Scientist: This site on an archaeal MobA-like NTP transferase domain-containing protein mixes oily side chains, exposed backbone and charged groups. A binder has to cover the first while finding polar partners for the rest. Ours is a helical minibinder of 80 residues.

Target: MPGCTSDEGSKSNADLRRFVAGSTHDNRARDYQRFLAGLCGDCLAASTPAVILSGGLSERLGQPKAMVKVHDKAILTITVEKLQSVGCDPIIIVVNRNIQFDALLNSNGATVVVNKTPETGRTGSLKLGLNTIIADLGRVPNKLVMVPIDRPGWKANHLRQLLTQPMSSCLAEGGKRGHPVLLVKNNLIDILSASDDAVLRELIHFDSVEITGGLLSLNLDTPADLVELAKNSAFFTEL

Starting binder: MSRRLRLALERVKAEIRRKRGRLTQEEVREIGEEAIEEFGLDDEERRVLNRQISQLMQLAELGASEELKLYFINKFMAQY

Backbone model:
């Protein structure tokens, strides 16, 4: 069953990242394969799963935030495409029941799950997404990206920077923290043990990953925000 | 995708067509389990198939047409 169970089997993602970072560009694929060969099968380089917190209908917008369109494409679809472009898998979209069908149509192959108790808030929805990933993988993942749908102002390359971090981290720009966030395994375990109404930033310390070229303050909540989104539509032309 | 997984997905599509898309969530779940057994899917193949079955169970709950159910499977298969 275990294809590669190593006695050194406690190697962390941080160790893997340091090893990969130390390789020359021309030799990286070969060195990476040699590194993996020294680990057990469950230490093979795994894709980072992601949870999109999509919610449901927004009274202030009069439509679901997830279904707001840029260049004739739903923000939900754009978000899934960005996660797919950096290799995130599985990707779980957590929605309220009232937008389930629209989310399925715009999921771009990501898995939709319905939170039947949306009053449990962000942490409850995250736990549902995380439990779905655990059921899919058969284990608690080493790390996970959490993406609120109403914070779309980030690029695939910003996510790649976030994914390199050894500790739970958030994006930041000009010293202001934003999303997505990366959650490492110890913090995922903390989240699973916490109440659904726990506040993540009170439970978890997030390091900051400073970026440029984002729109991290962009928030889809009111009709005025849709005007701001339209003014910045060029940001969404490329992932 | 593996040949076994492709054959399992084709079996699922055949059942959707045979029932003219009129499948309950339980029937979709059963079709998935039967395809896993019939083609001897390994753990990774089962995981991938079960993601498709979960989507179909939701489409069944929502009363989606035969055509829409087939569309999602075909779109997934076209990625490979």
């Amino acid at each position: 069953m275990p294809g590669c169970t190593s006695d050194e089997g406690s190697k962390s993602n941080a160790d893997l990242r340091r090893f990969v970072a130390g390789s020359t560009h021309d030799n990286r694929a070969r060195d990476y394969q040699r590194f993996l060969a020294g680990l057990c099968g469950d230490c093979l380089a795994a894709s980072t799963p992601a949870v999109i917190l999509s919610g449901g209908l927004s009274e202030r917008l009069g439509q679901p935030k997830a279904m707001v369109k840029v260049h004739d494409k739903a923000i939900l679809t754009i978000t899934v495409e960005k996660l797919q472009s950096v290799g995130c898998d599985p990707i779980i979209i957590v929605v309220n029941r009232n937008i389930q069908f629209d989310a399925l149509l715009n999921s771009n192959g990501a898995t939709v799950v319905v939170n039947k108790t949306p009053e449990t808030g962000r942490t409850g929805s995250l736990k549902l997404g995380l439990n779905t990933i655990i059921a899919d993988l058969g284990r608690v993942p080493n790390k996970l990206v959490m993406v609120p749908i109403d914070r779309p102002g980030w690029k695939a390359n910003h996510l790649r920077q976030l994914l390199t971090q050894p500790m739970s981290s958030c994006l930041a720009e000009g010293g202001k923290r934003g999303h997505p966030v990366l959650l490492v395994k110890n913090n995922l375990i903390d989240i699973l043990s916490a109440s659904d109404d726990a506040v993540l930033r009170e439970l978890i310390h997030f390091d900051s990953v400073e970026i440029t070229g984002g729109l991290l303050s962009l928030n889809l909540d009111t009709p005025a925000d849709l005007v701001e989104l339209a003014k910045n539509s060029a940001f969404f032309t490329e992932l | 995708m593996s040949r076994r997984l492709r054959l399992a997905l084709e079996r699922v599509k055949a059942e959707i067509r045979r029932k003219r898309g009129r499948l309950t969530q339980e029937e979709v779940r059963e079709i998935g389990e039967e395809a896993i057994e019939e083609f001897g899917l390994d753990d990774e193949e089962r995981r991938v198939l079960n993601r498709q079955i979960s989507q179909l169970m939701q489409l069944a709950e929502l009363g989606a047409s035969e055509e829409l159910k087939l569309y999602f499977i075909n779109k997934f298969m076209a990625q490979y």

Colleague: Every structure and binding outcome we discuss is computed, with none measured in a laboratory.

Scientist: True or false: E61R, in the binder's third helix, weakens binding.

Colleague: True, it is predicted to bind more weakly. Glu61 forms a salt bridge with the target's Arg97, whereas the variant has no reliable pose. Bringing positive charges together may be the trouble. We keep the starting design.

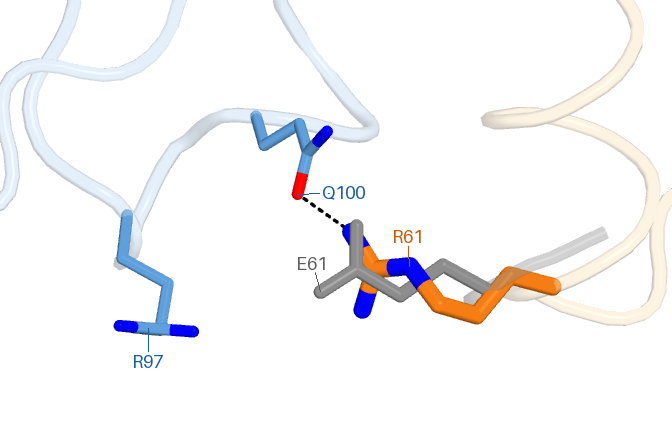
E61R with target Arg97 and Gln100, showing the old side chain in gray, the new one in orange and target residues in blue. These views use one predicted model apiece and draw its polar contacts as dashes; only those that persist from model to model count as bonds in the text.

Scientist: Does L68Y, in the fourth helix, weaken or strengthen the grip?

Colleague: Neither, the predicted grip is essentially unchanged. Leu68 rests on the target's Phe101, while Tyr68 meets its Leu105 in a shifted pose. The Glu61 salt bridge goes, but gains elsewhere, including a hydrogen bond from binder Lys75 to target Asn108, may compensate. Leu68 stays.

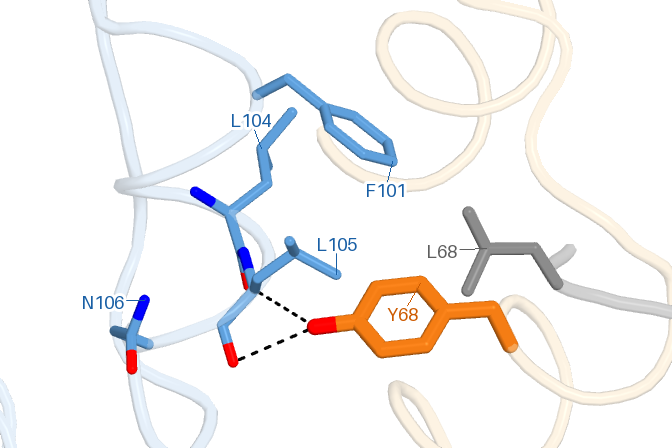
L68Y with target Phe101, Leu104, Leu105 and Asn106.

Scientist: Would R51I, in the third helix, make the binder better?

Colleague: Probably not; it looks far worse in the prediction. Arg51 forms salt bridges with the target's Asp89 and Asp136. Isoleucine offers those acids no charge, which may explain why the variant cannot be placed with confidence. We keep arginine.

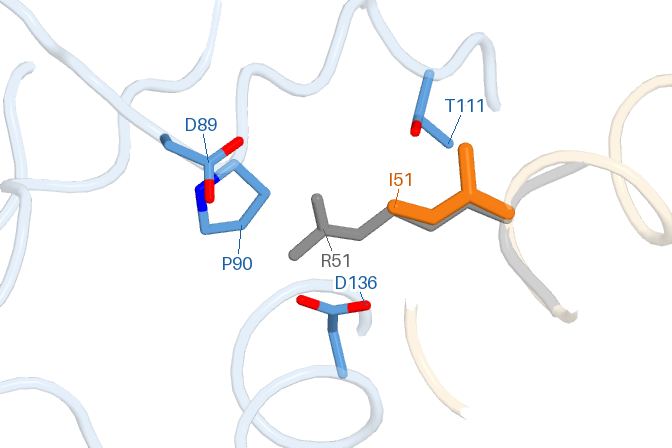
R51I laid onto the earlier design's pose, with target Asp89, Pro90, Thr111 and Asp136.

Scientist: Should I expect F72V, in the fourth helix, to leave binding intact or change it?

Colleague: Expect a large change for the better. Phe72 lies against the target's Leu104 and Leu105, while Val72 only grazes Leu104. The binder shifts and loses the Glu61 salt bridge, but its Gln79 now hydrogen-bonds to the backbone of target Gly109, and its Tyr80 to target Asp89. Perhaps the bulky ring prevents a better overall seating. This becomes the best design so far.

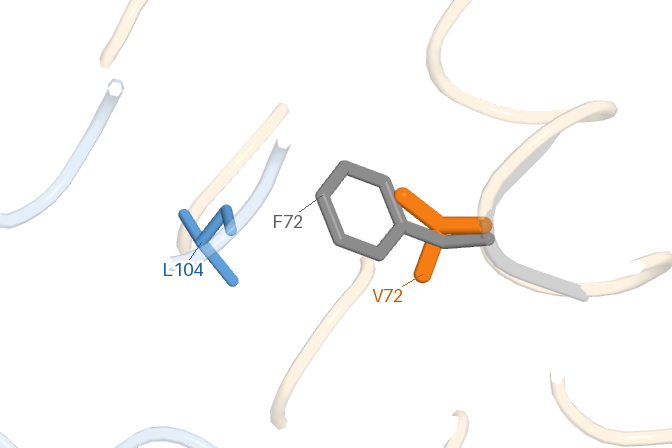
F72V beside target Leu104, with the old binder laid onto the new pose.

Scientist: On that design, is L62T in the third helix good or bad for binding?

Colleague: Bad, by a large predicted margin. Leu62 covers the target's Gln100 and Phe101, but the shorter, polar threonine reaches only Phe101. The pose moves, adding packing on target Phe101 and Leu105 while breaking hydrogen bonds made by binder Gln58, Gln79 and Tyr80. Leucine may hold the binder where those bonds can form, and it stays.

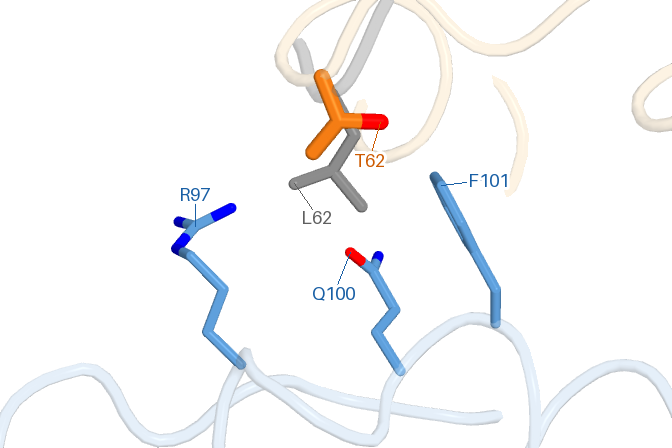
L62T with target Arg97, Gln100 and Phe101, the old binder laid onto the new pose.

Scientist: True or false: R51K makes it a weaker binder.

Colleague: True, it is predicted to be far weaker. In the best design so far, Arg51 lies against the target's Thr111 and Asp136, forming a salt bridge with the latter. Lysine keeps the charge yet yields no dependable pose, suggesting that arginine's reach or its flat, hydrogen-bonding guanidinium group matters too. The substitution is dropped.

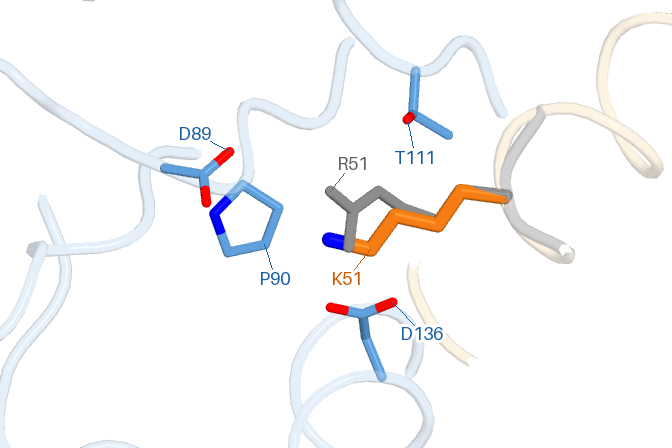
R51K laid onto the earlier design's pose, with target Asp89, Pro90, Thr111 and Asp136.

Scientist: Does R51Q loosen or tighten the hold on the target?

Colleague: It loosens the predicted hold greatly. Glutamine can donate hydrogen bonds, but it is shorter and cannot replace the salt bridge to target Asp136, and again the pose is uncertain. This position seems to need arginine's charge and shape together, so Arg51 remains.

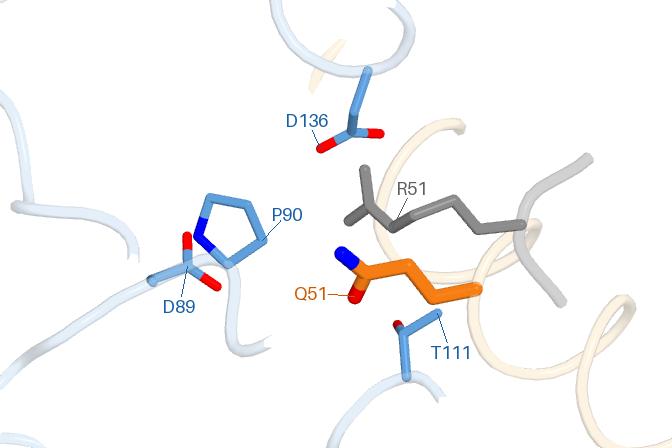
R51Q with target Asp89, Pro90, Thr111 and Asp136.

Scientist: Would E44Y, early in the third helix, improve the binder?

Colleague: Probably, yes; predicted binding improves. Glu44 has no steady partner on the target, and Tyr44 only brushes its Asp89. As the pose adjusts, binder Gln55 settles against target Leu104, and binder Gln79 loses its backbone hydrogen bond. Removing a negative charge near Asp89 may help, though so light a contact hardly explains the gain. We carry Tyr44 forward with Val72.

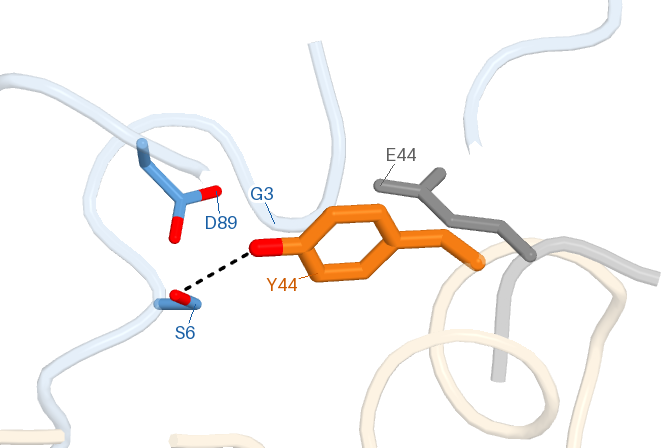
E44Y with target Gly3, Ser6 and Asp89.

Scientist: Should I expect Q55N, midway along that helix, to change binding?

Colleague: Yes, for the better, according to the prediction. Gln55 touches the target's Leu104, Thr111 and Val112 and hydrogen-bonds to the Val112 backbone. Asn55 keeps the Leu104 contact and that bond, and adds a bond to the target's Ala110 backbone. The shorter amide seems to fit this stretch of main chain better. In the shifted pose, binder Gln52 bonds to the backbone of target Gly109 and binder Val72 meets target Leu105, while binder Gln79 and Tyr80 lose contacts. Asn55 joins the best design so far.

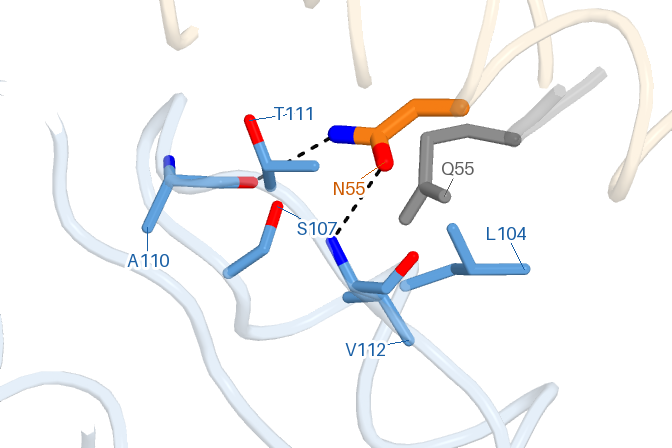
Q55N with target Leu104, Ser107, Ala110, Thr111 and Val112.

Scientist: Good or bad for binding: L68V?

Colleague: Neither, as modelled. Leucine and valine both sit against the target's Phe101 and Leu105, although the pose shifts. Together with the tyrosine trial, this suggests that the position accepts nonpolar surfaces of different sizes. We retain Leu68.

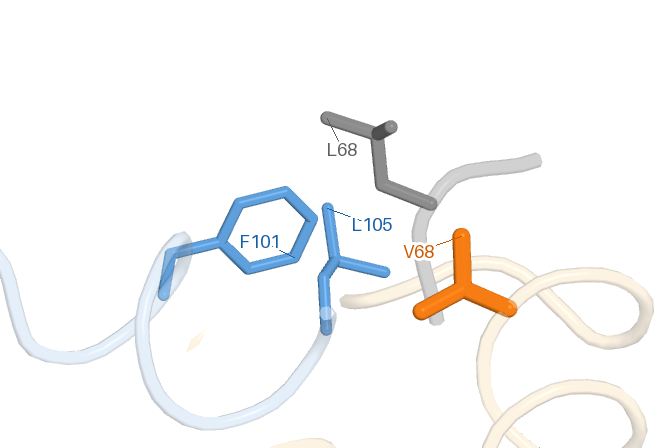
L68V with target Phe101 and Leu105.

Scientist: True or false: R4D, in the first helix, weakens binding.

Colleague: False; predicted binding barely shifts. Neither Arg4 nor Asp4 makes a lasting contact with the target, which is probably why reversing the charge matters so little. It is not carried forward.

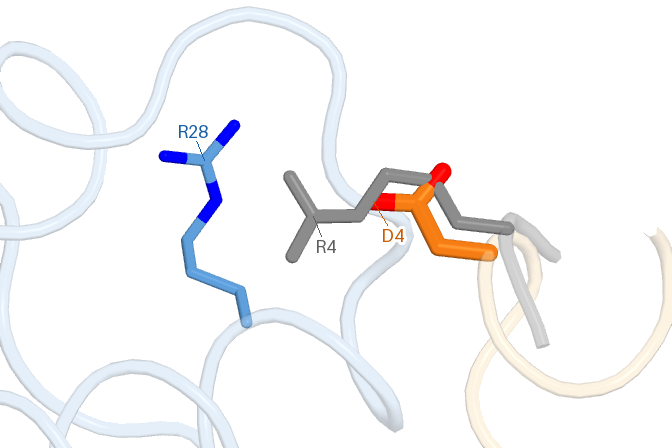
R4D with target Arg28.

Scientist: Does F76M, in the fourth helix, weaken or strengthen the grip?

Colleague: Neither, the computed grip is about the same. Both side chains lie over the target's Gly109. Glycine leaves the loop backbone accessible, and flexible methionine apparently covers it as well as a ring does. Binder Gln79 also gains contact with target Asn108, without evident benefit. Phe76 stays.

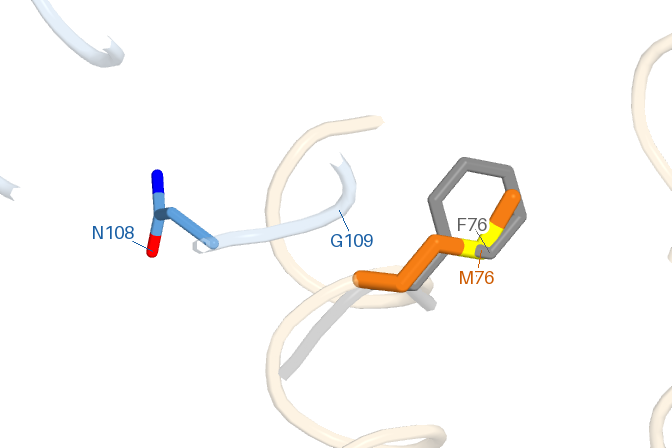
F76M with target Asn108 and Gly109.

Scientist: Would Q52I, in the third helix, make the binder better?

Colleague: Probably not; predicted binding looks unchanged. Gln52 hydrogen-bonds to the backbone of target Gly109, whereas isoleucine finds no regular partner. The pose shifts and binder Gln79 meets target Gln84 and Asn108, possibly offsetting the loss. We keep Gln52.

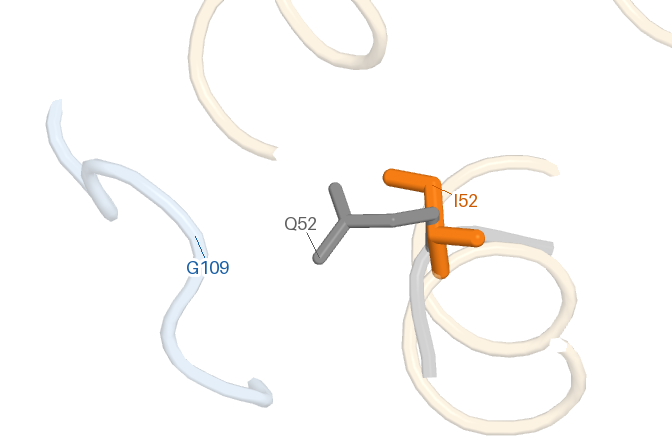
Q52I with target Gly109.

Scientist: Should K75R, in the fourth helix, leave binding intact or change it?

Colleague: It is expected to leave it intact. Lys75 just skims the target's Asn108, while Arg75 hydrogen-bonds to it. Such a bond may do little more than replace one with water. Lys75 remains.

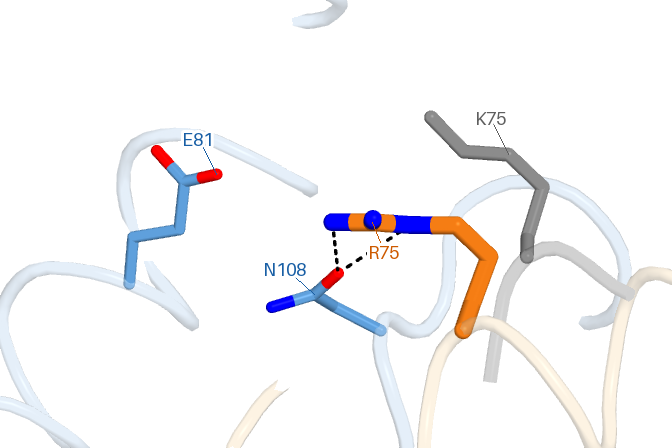
K75R with target Glu81 and Asn108.

Scientist: Good or bad: Q79S, near the binder's C terminus?

Colleague: Neither good nor bad in the prediction. Gln79 has only glancing contact with the target's Gln84 and Asn108, and Ser79 hydrogen-bonds to the Asn108 backbone. That bond brings no evident advantage, so we keep glutamine.

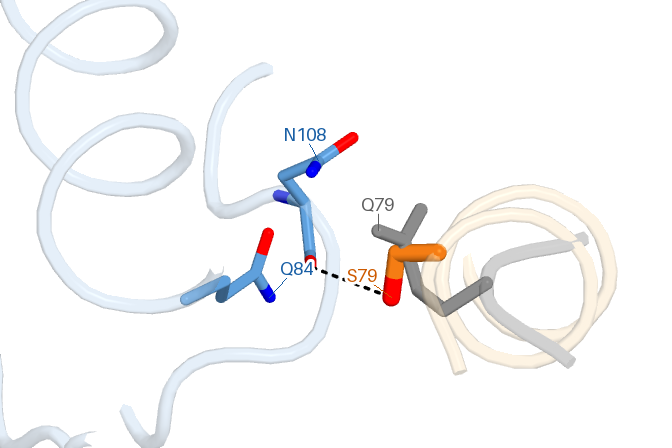
Q79S with target Gln84 and Asn108.

Scientist: True or false: Q52A makes it a weaker binder.

Colleague: False; computed binding hardly moves. Alanine gives up the bond to target Gly109, while binder Gln79 gains contact with target Gln84 and binder Tyr80 bonds to target Asp89. As with isoleucine, the lost bond appears dispensable or replaceable. Gln52 stays.

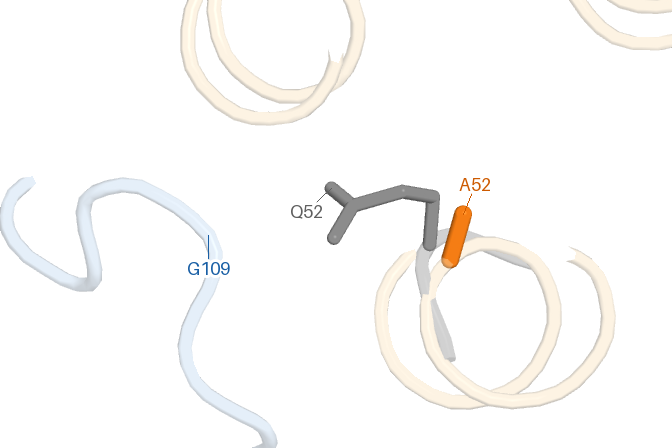
Q52A with target Gly109.

Scientist: Which design ranks highest overall?

Colleague: The one combining E44Y, Q55N and F72V. It is predicted to bind far better than the start, with a confidently modelled interface.

Its sequence is: MSRRLRLALERVKAEIRRKRGRLTQEEVREIGEEAIEEFGLDDYERRVLNRQISNLMQLAELGASEELKLYVINKFMAQY

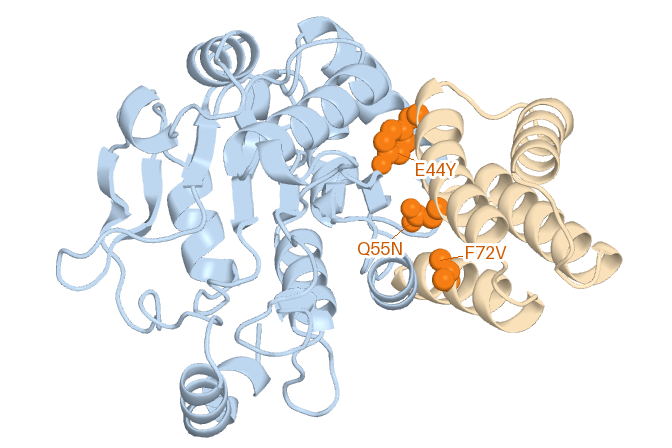
The final complex, with the target pale blue, the binder pale orange and the side chains changed by E44Y, Q55N and F72V as orange spheres.

Scientist: So what does this target want from a binder?

Colleague: The predictions favor arginine at binder position 51, facing target Asp89 and Asp136, with binder Arg47 also pairing with Asp136. They favor a short amide at 55 for the backbone of target Ala110 and Val112, while binder Gln58 bonds to target Gln100 and the Val112 backbone. The binder's Leu59, Leu62, Leu68 and Val72 cover the target's oily patch of Phe101, Leu104 and Leu105. There, leucine is preferred at 62 and compact valine at 72. Tyrosine is favored over glutamate at 44, for less certain reasons.

The predictions argue against replacing Arg51, even with lysine, and against arginine at 61, threonine at 62 or phenylalanine at 72. Binder positions 4, 52, 68, 75, 76 and 79 tolerate the substitutions tried, and extra hydrogen bonds to target Asn108 bring no clear predicted gain.